Editing a nanobody against a VOC domain-containing protein

Target, a VOC domain-containing protein: MRIDLVTIVVEEYDPAIEFFTELLGFDLVEDSPSLTNDGRPKRWVVVRPPGAETGILLARADGEGQGVAVGNQVAGRVGFFLQVDHFDTAYERMVAAGVEFVTSPRTEPYGRVAVFLDIAGNRWDLLGPA

Starting nanobody, numbered sequentially along the chain: QVQLVESGGGLVQPGGSLRLSCVASGFTFNDHRTNWFRQAPGKEREFVAGVLKNGRFTYYADSVKGRFTVSRDDAKNTVYLQMNSLKPEDTGVYYCKRRDIELGEHLWGQGTQVTVSS

Here is the predicted structure of the unmutated complex.
């Protein structure tokens, strides 16, 4: 048993796909036509870290109620945790690519950590060994 | 308190250009991602373009990609939307939206009218 997908609500599909693939280095594993429950066009978009089993479903906000959730899915808390094999390498690459970090890297008993923002504005921990 | 004010709209012929400004005023040091939206008469508001706080990543709706460019001048607390090769379907009220990352609140400007017409 596993969590298969975690949803991130975004403003638009293609900018979000670009952020996750180009800036974070995720794979685009699915992008297919779909329908809302009431029959309007949408897309089924899944991005996933290389070698991971769990993916991110990128869902475009539908209506003003969902629009206010963009970047605010977890009430401003860190909601996502990206474990990498080499923290300093990943951090430097992500900074060079333009990922916004809201904290400097720090060293904790469990490894190195820094907080970054995704394209929607949600907070993520970048985690890994030095 | 923070306010957003759009300006630079007007009447322009097809193929023309306009430059919109979104000026933020008030005191804040929070992350201020800025997105542009537009609303045509009888239609829903739609995303146009956006820029992250550091200005390094810009993104666009397919309908405007290659024609519109978003940029920012942090010294003036201003985000610009340069609109080139304008088409009648670009007509609408253009809004900027900013998000307060710490509070998760969304702030909208009042809008500026863009009309592309012969």

Nothing was tested in the laboratory; all structures and effects on binding are model predictions.

1. The first design combined R33K, L52R, N54R and F57L, and the predicted effect was strongly negative. In the starting nanobody, R33, L52 and N54 had converged on target E100, while F57 lay against target E18, F19, L23 and I119. The variant could not be placed reliably on the target, so no single edit could be blamed. The starting sequence remained the baseline.

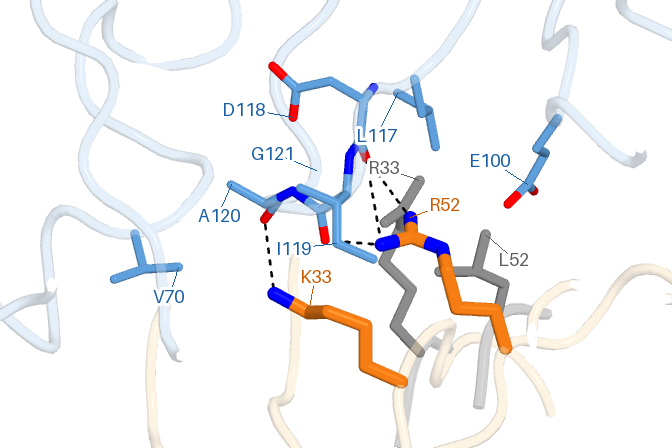
R33K and L52R near target E100 and L117 to G121, with old side chains in gray, new ones in orange and target residues in blue. In every panel, a dashed line is a polar contact in that particular model; some don't hold up in repeat predictions, and the text doesn't count them.

2. G104I, in CDR3, was predicted to be neutral. Glycine had only grazed target N72, whereas isoleucine packed against it and added a backbone hydrogen bond. Elsewhere, binder R33 lost its salt bridge to target E100, so gains and losses may have cancelled. The edit was not kept.

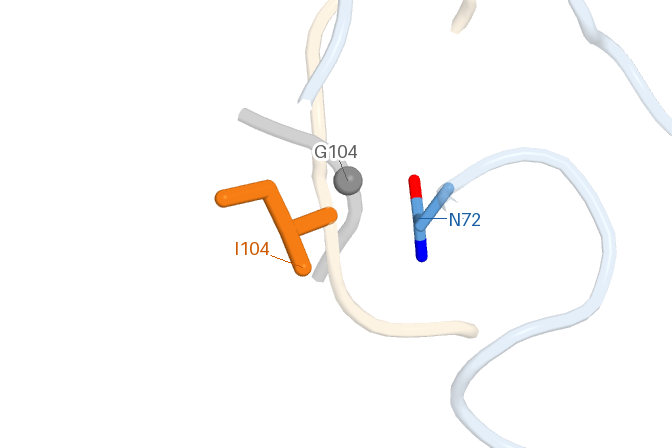
G104I beside target N72.

3. R33H, in CDR1, was computed to be favorable and became the baseline. Arginine had formed a salt bridge with target E100, touched L117 and bonded to the backbone of D118 and I119. Histidine kept hydrogen bonds to E100 and the I119 backbone, while binder L52 gained contact with target I119 and binder R56 bonded to the backbone of target V95. The shorter side chain may have let CDR2 settle more snugly.

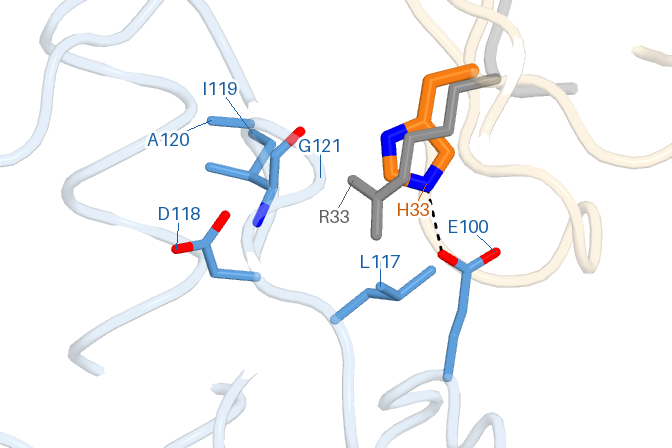
R33H with target E100 and L117 to G121.

4. The predicted effect of G104Q was strongly negative, and it was dropped. In the new baseline, G104 made a backbone hydrogen bond to target N72; glutamine merely brushed target N72, A75 and G76. Binder N54 also lost its hold on target E100. Since isoleucine had been tolerated earlier, size alone was an unlikely cause, and the lost bonds seemed a better explanation.

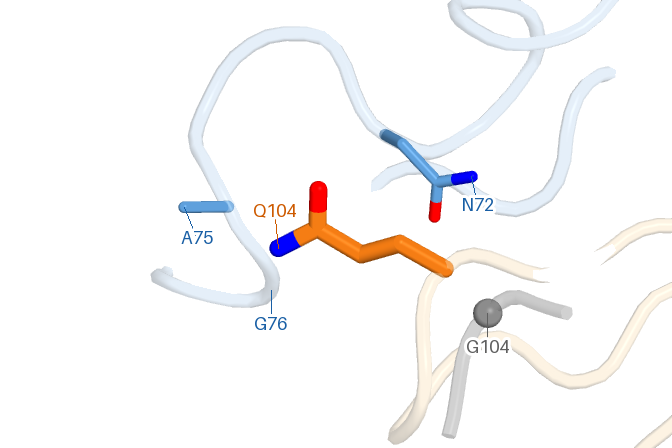
G104Q near target N72, A75 and G76.

5. H32Y, in CDR1, was inferior by the score and was set aside. Histidine had made no lasting contact, while tyrosine reached target E100, L117, D118, I119 and G121, with hydrogen bonds to the target backbone. However, binder L52 lost target I119 and binder N54 lost target E100. The new ring apparently made its contacts at the expense of CDR2.

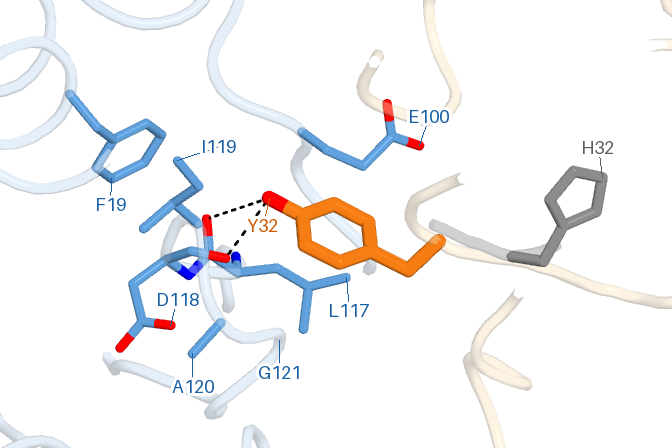
H32Y with target F19, E100 and L117 to G121.

6. I101T, in CDR3, was predicted to be strongly deleterious, leaving the baseline unchanged. Both isoleucine and threonine packed against target L117. Threonine offers a leucine less nonpolar surface, but the contacts did not explain so large a drop.

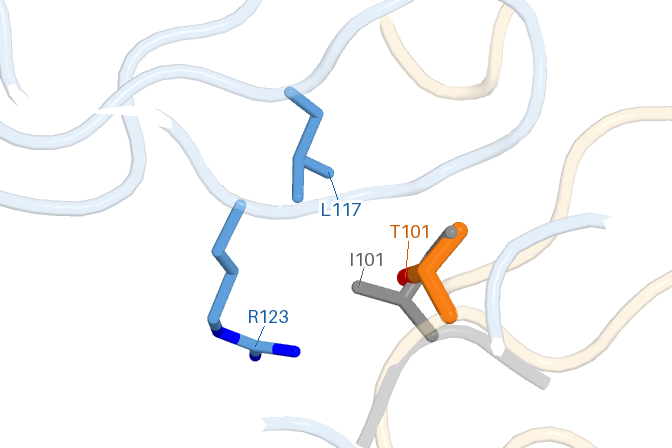
I101T near target L117 and R123.

7. The next design changed CDR3 with R99L, I101T, E102T and L103T. It was superior by the score, and all four edits entered the baseline. Leucine at 99 gave up arginine's hydrogen bonds to target V70, G71 and N72, keeping only light contact. T101 stayed on target L117 and added a backbone hydrogen bond to target R123. Position 102 still only skimmed R123, and 103 still had no stable partner. No edit could take sole credit, but I101T had fared badly alone, which suggested that its effect depended on the surrounding loop.

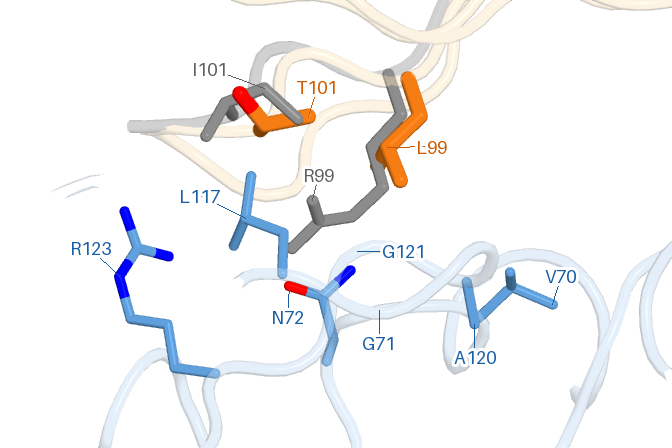
R99L and I101T with target V70 to N72, L117, A120, G121 and R123.

8. Y59F, in CDR2, was computed to be highly unfavorable and was discarded. Phenylalanine rested on target P15 and I119 just as tyrosine had. Yet binder H33 lost its bond to the I119 backbone, and binder L52 and K53 lost contacts with target E100. The missing hydroxyl had shown no hydrogen bond of its own, so any role in positioning the nanobody was only an inference.

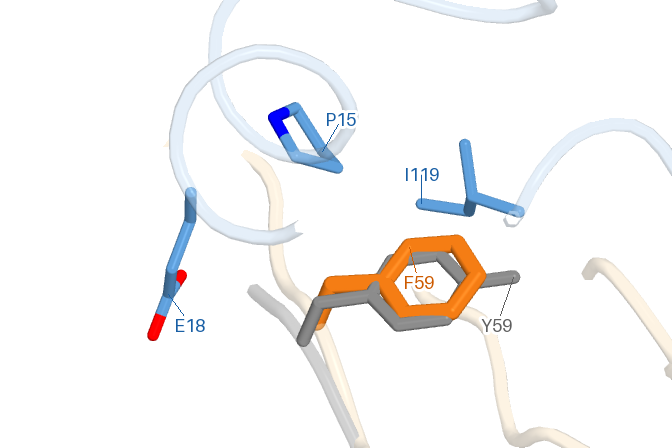
Y59F among target P15, E18 and I119.

9. For R56W, also in CDR2, the predicted effect was strongly negative. Arginine had hydrogen-bonded to the backbone of target V95 and A96 and lain against G98; tryptophan kept only the G98 contact. Backbone carbonyls at the end of a helix suit a flexible, positively charged donor, a role the rigid indole probably could not fill. R56 stayed.

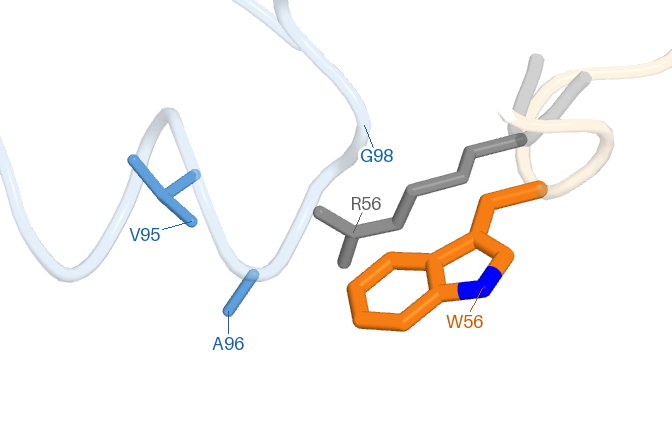
R56W beside target V95, A96 and G98.

10. T103L restored the original CDR3 leucine and was predicted to be deleterious, so threonine was retained. Neither residue touched the target consistently, but binder H33, L52 and K53 all lost contacts with target E100. The effect was presumably indirect, perhaps through the shape of the loop.

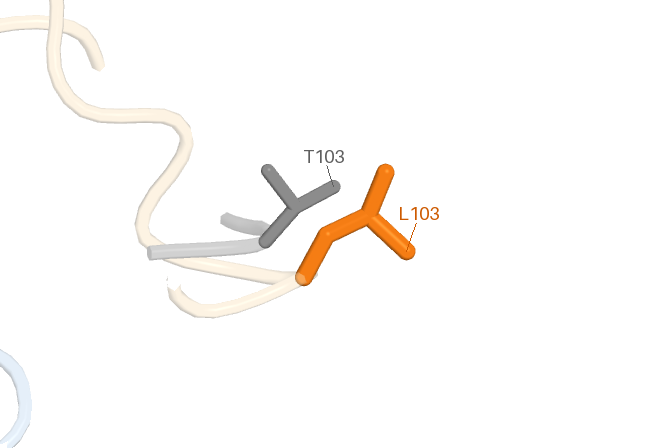
T103L, with no target residue near enough to be drawn.

11. A design carrying N54D, R56I, Y59I and L99Y was far inferior by the score and was rejected. It yielded no dependable binding pose. N54D would have put a negative charge beside target E100, and R56I removed the side chain that bonded to target V95 and A96. Both were plausible liabilities, but neither could be separated from the edits at 59 and 99.

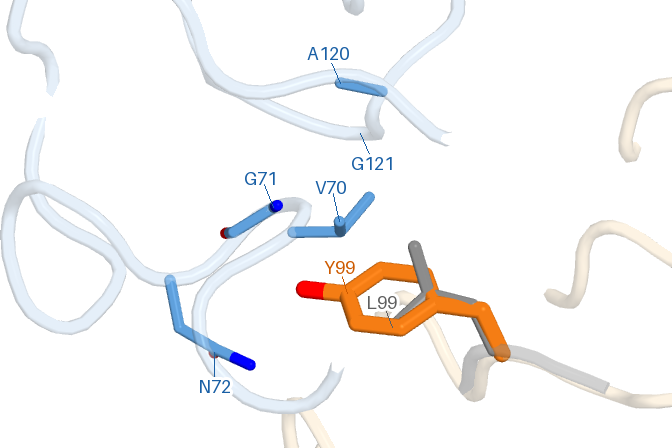
L99Y near target V70 to N72, A120 and G121, with the variant superimposed on the earlier design's pose.

12. Together, N35H, L52I, F57G and T102Q were computed to be highly unfavorable, and none was kept. The model found no convincing arrangement of the complex. Binder N35 and T102 had been peripheral, whereas L52 had packed on target E100 and I119, and F57 had covered the patch around target F19 and L23. Losing that ring was a likely cost, although it was not tested alone.

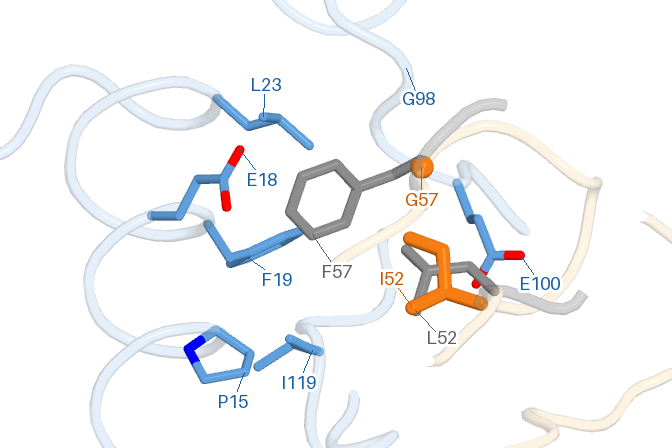
F57G and L52I near target F19, L23, E100 and I119, with the variant overlaid on the earlier design's pose.

13. K53R, in CDR2, was predicted to be beneficial and joined the baseline. Lysine had packed on target E100 and L117, with a backbone hydrogen bond to E100. Arginine kept the packing and formed a salt bridge to E100, which probably outweighed its closeness to the positively charged target R123. Binder H33 traded its bonds to target E100 and I119 for one to the D118 backbone and packing on L117, while binder L52 shifted from target E100 to F19.

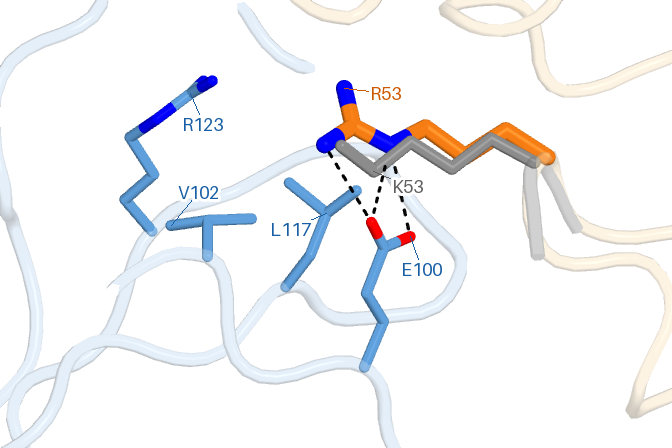
K53R with target E100, V102, L117 and R123.

14. The predicted effect of H33E, R53G, T102D and G104S in combination was strongly negative, and the baseline stood. No trustworthy pose emerged. R53G removed the salt-bridge partner of target E100, while H33E introduced an acid near target E100 and D118. Poorer charge complementarity was a reasonable guess, though the individual contributions were unknown.

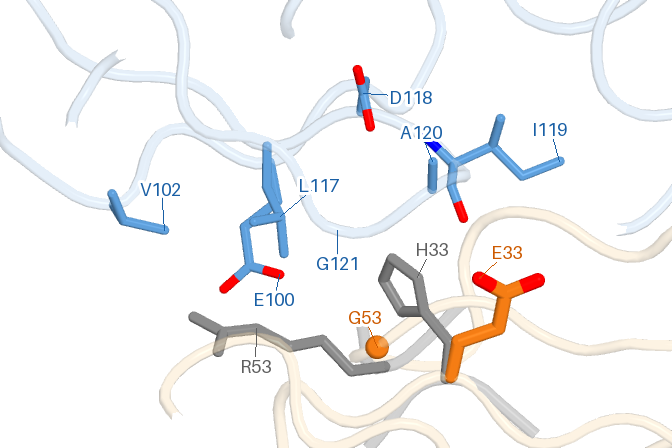
H33E and R53G near target E100 and L117 to G121, with the variant placed in the earlier design's pose.

15. H33L, R56G, Y59H and L99Y together were far inferior by the score and were not adopted. Y99 gained hydrogen bonds to target G71 and N72, and H59 bonded to target E18 but no longer packed on I119. Meanwhile L33 lost histidine's bond to the target D118 backbone and hardly reached I119, and G56 lost the bonds to target V95 and A96. The new contacts apparently could not make up for the old ones.

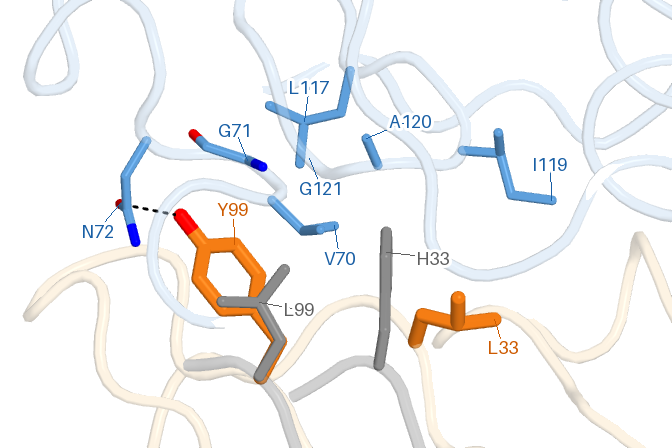
L99Y and H33L with target V70 to N72, L117 and I119 to G121.

16. T101S, in CDR3, was predicted to be strongly deleterious and was dropped. Threonine had packed on target L117 and made a backbone hydrogen bond to R123; serine made only glancing contact with L117 and G121. Binder H33 also lost contacts with target D118 and I119. Threonine's methyl group probably helped seat this loop against the target.

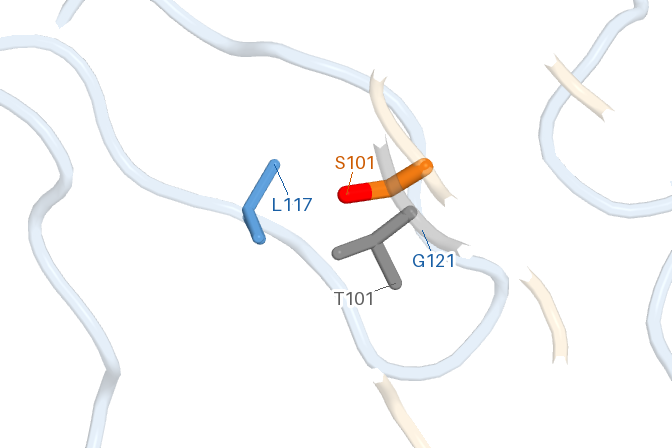
T101S near target L117 and G121.

17. T101I, a return to the starting residue, was computed to be highly unfavorable, so threonine stayed. Isoleucine kept both the packing on target L117 and the backbone bond to R123, although binder H33 lost contact with L117 and binder K97 stopped packing on target E11. The local contacts did not account for the result. Isoleucine had been preferred before the other CDR3 and CDR2 edits, which again pointed to a dependence on context.

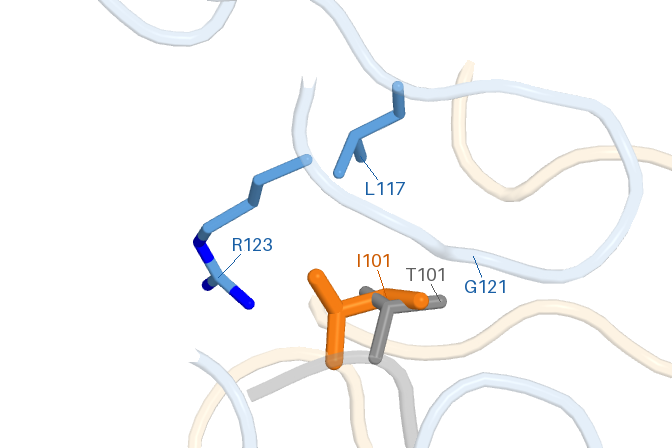
T101I with target L117, G121 and R123.

The best design overall was design 13, carrying R33H, K53R, R99L, I101T, E102T and L103T. It was far superior to the start by the score, and its interface was modelled with confidence.

Final nanobody: QVQLVESGGGLVQPGGSLRLSCVASGFTFNDHHTNWFRQAPGKEREFVAGVLRNGRFTYYADSVKGRFTVSRDDAKNTVYLQMNSLKPEDTGVYYCKRLDTTTGEHLWGQGTQVTVSS

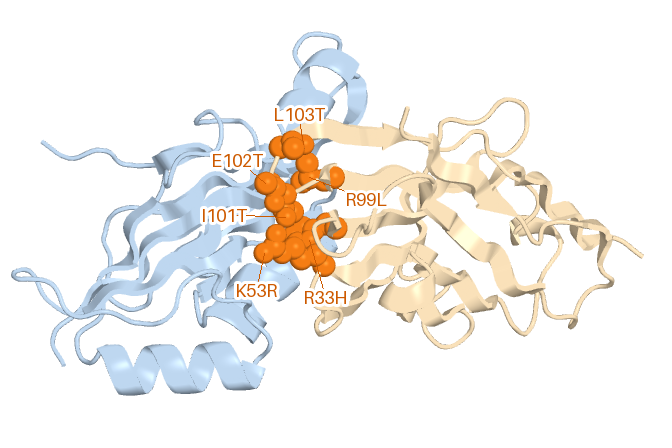
The whole final complex, with the target in pale blue, the nanobody in pale orange and side chains that differ from the start as orange spheres.

Against this target, the predictions favored a binder anchored around target E100 and the stretch from L117 to I119. Histidine at binder position 33 packed on that stretch and bonded to its backbone, while arginine at 53 paired with E100. Binder N54 and R56 supplied hydrogen bonds to the backbone of target V95, A96 and G98. Binder L52, F57 and Y59 covered the nonpolar surface of target P15, F19, L23 and I119, and at 59 tyrosine was preferred to phenylalanine.

In CDR3, the predictions favored threonine at 101, against target L117 and R123, but only in the remodelled loop, and threonine over leucine at 103. Glycine at 104 sufficed to bond to target N72. Binder K97 kept a salt bridge to target E11 and H106 contacted target G67, V68 and V70, though neither was varied.

The predictions argued against tyrosine at 32, tryptophan at 56, glutamine at 104, and serine or isoleucine at 101 in the final loop. With less certainty, because these edits came in groups, they also disfavored acids near target E100 and loss of the ring at 57. Extra contacts offered no predicted benefit when they came at the cost of the grip around target E100 and I119.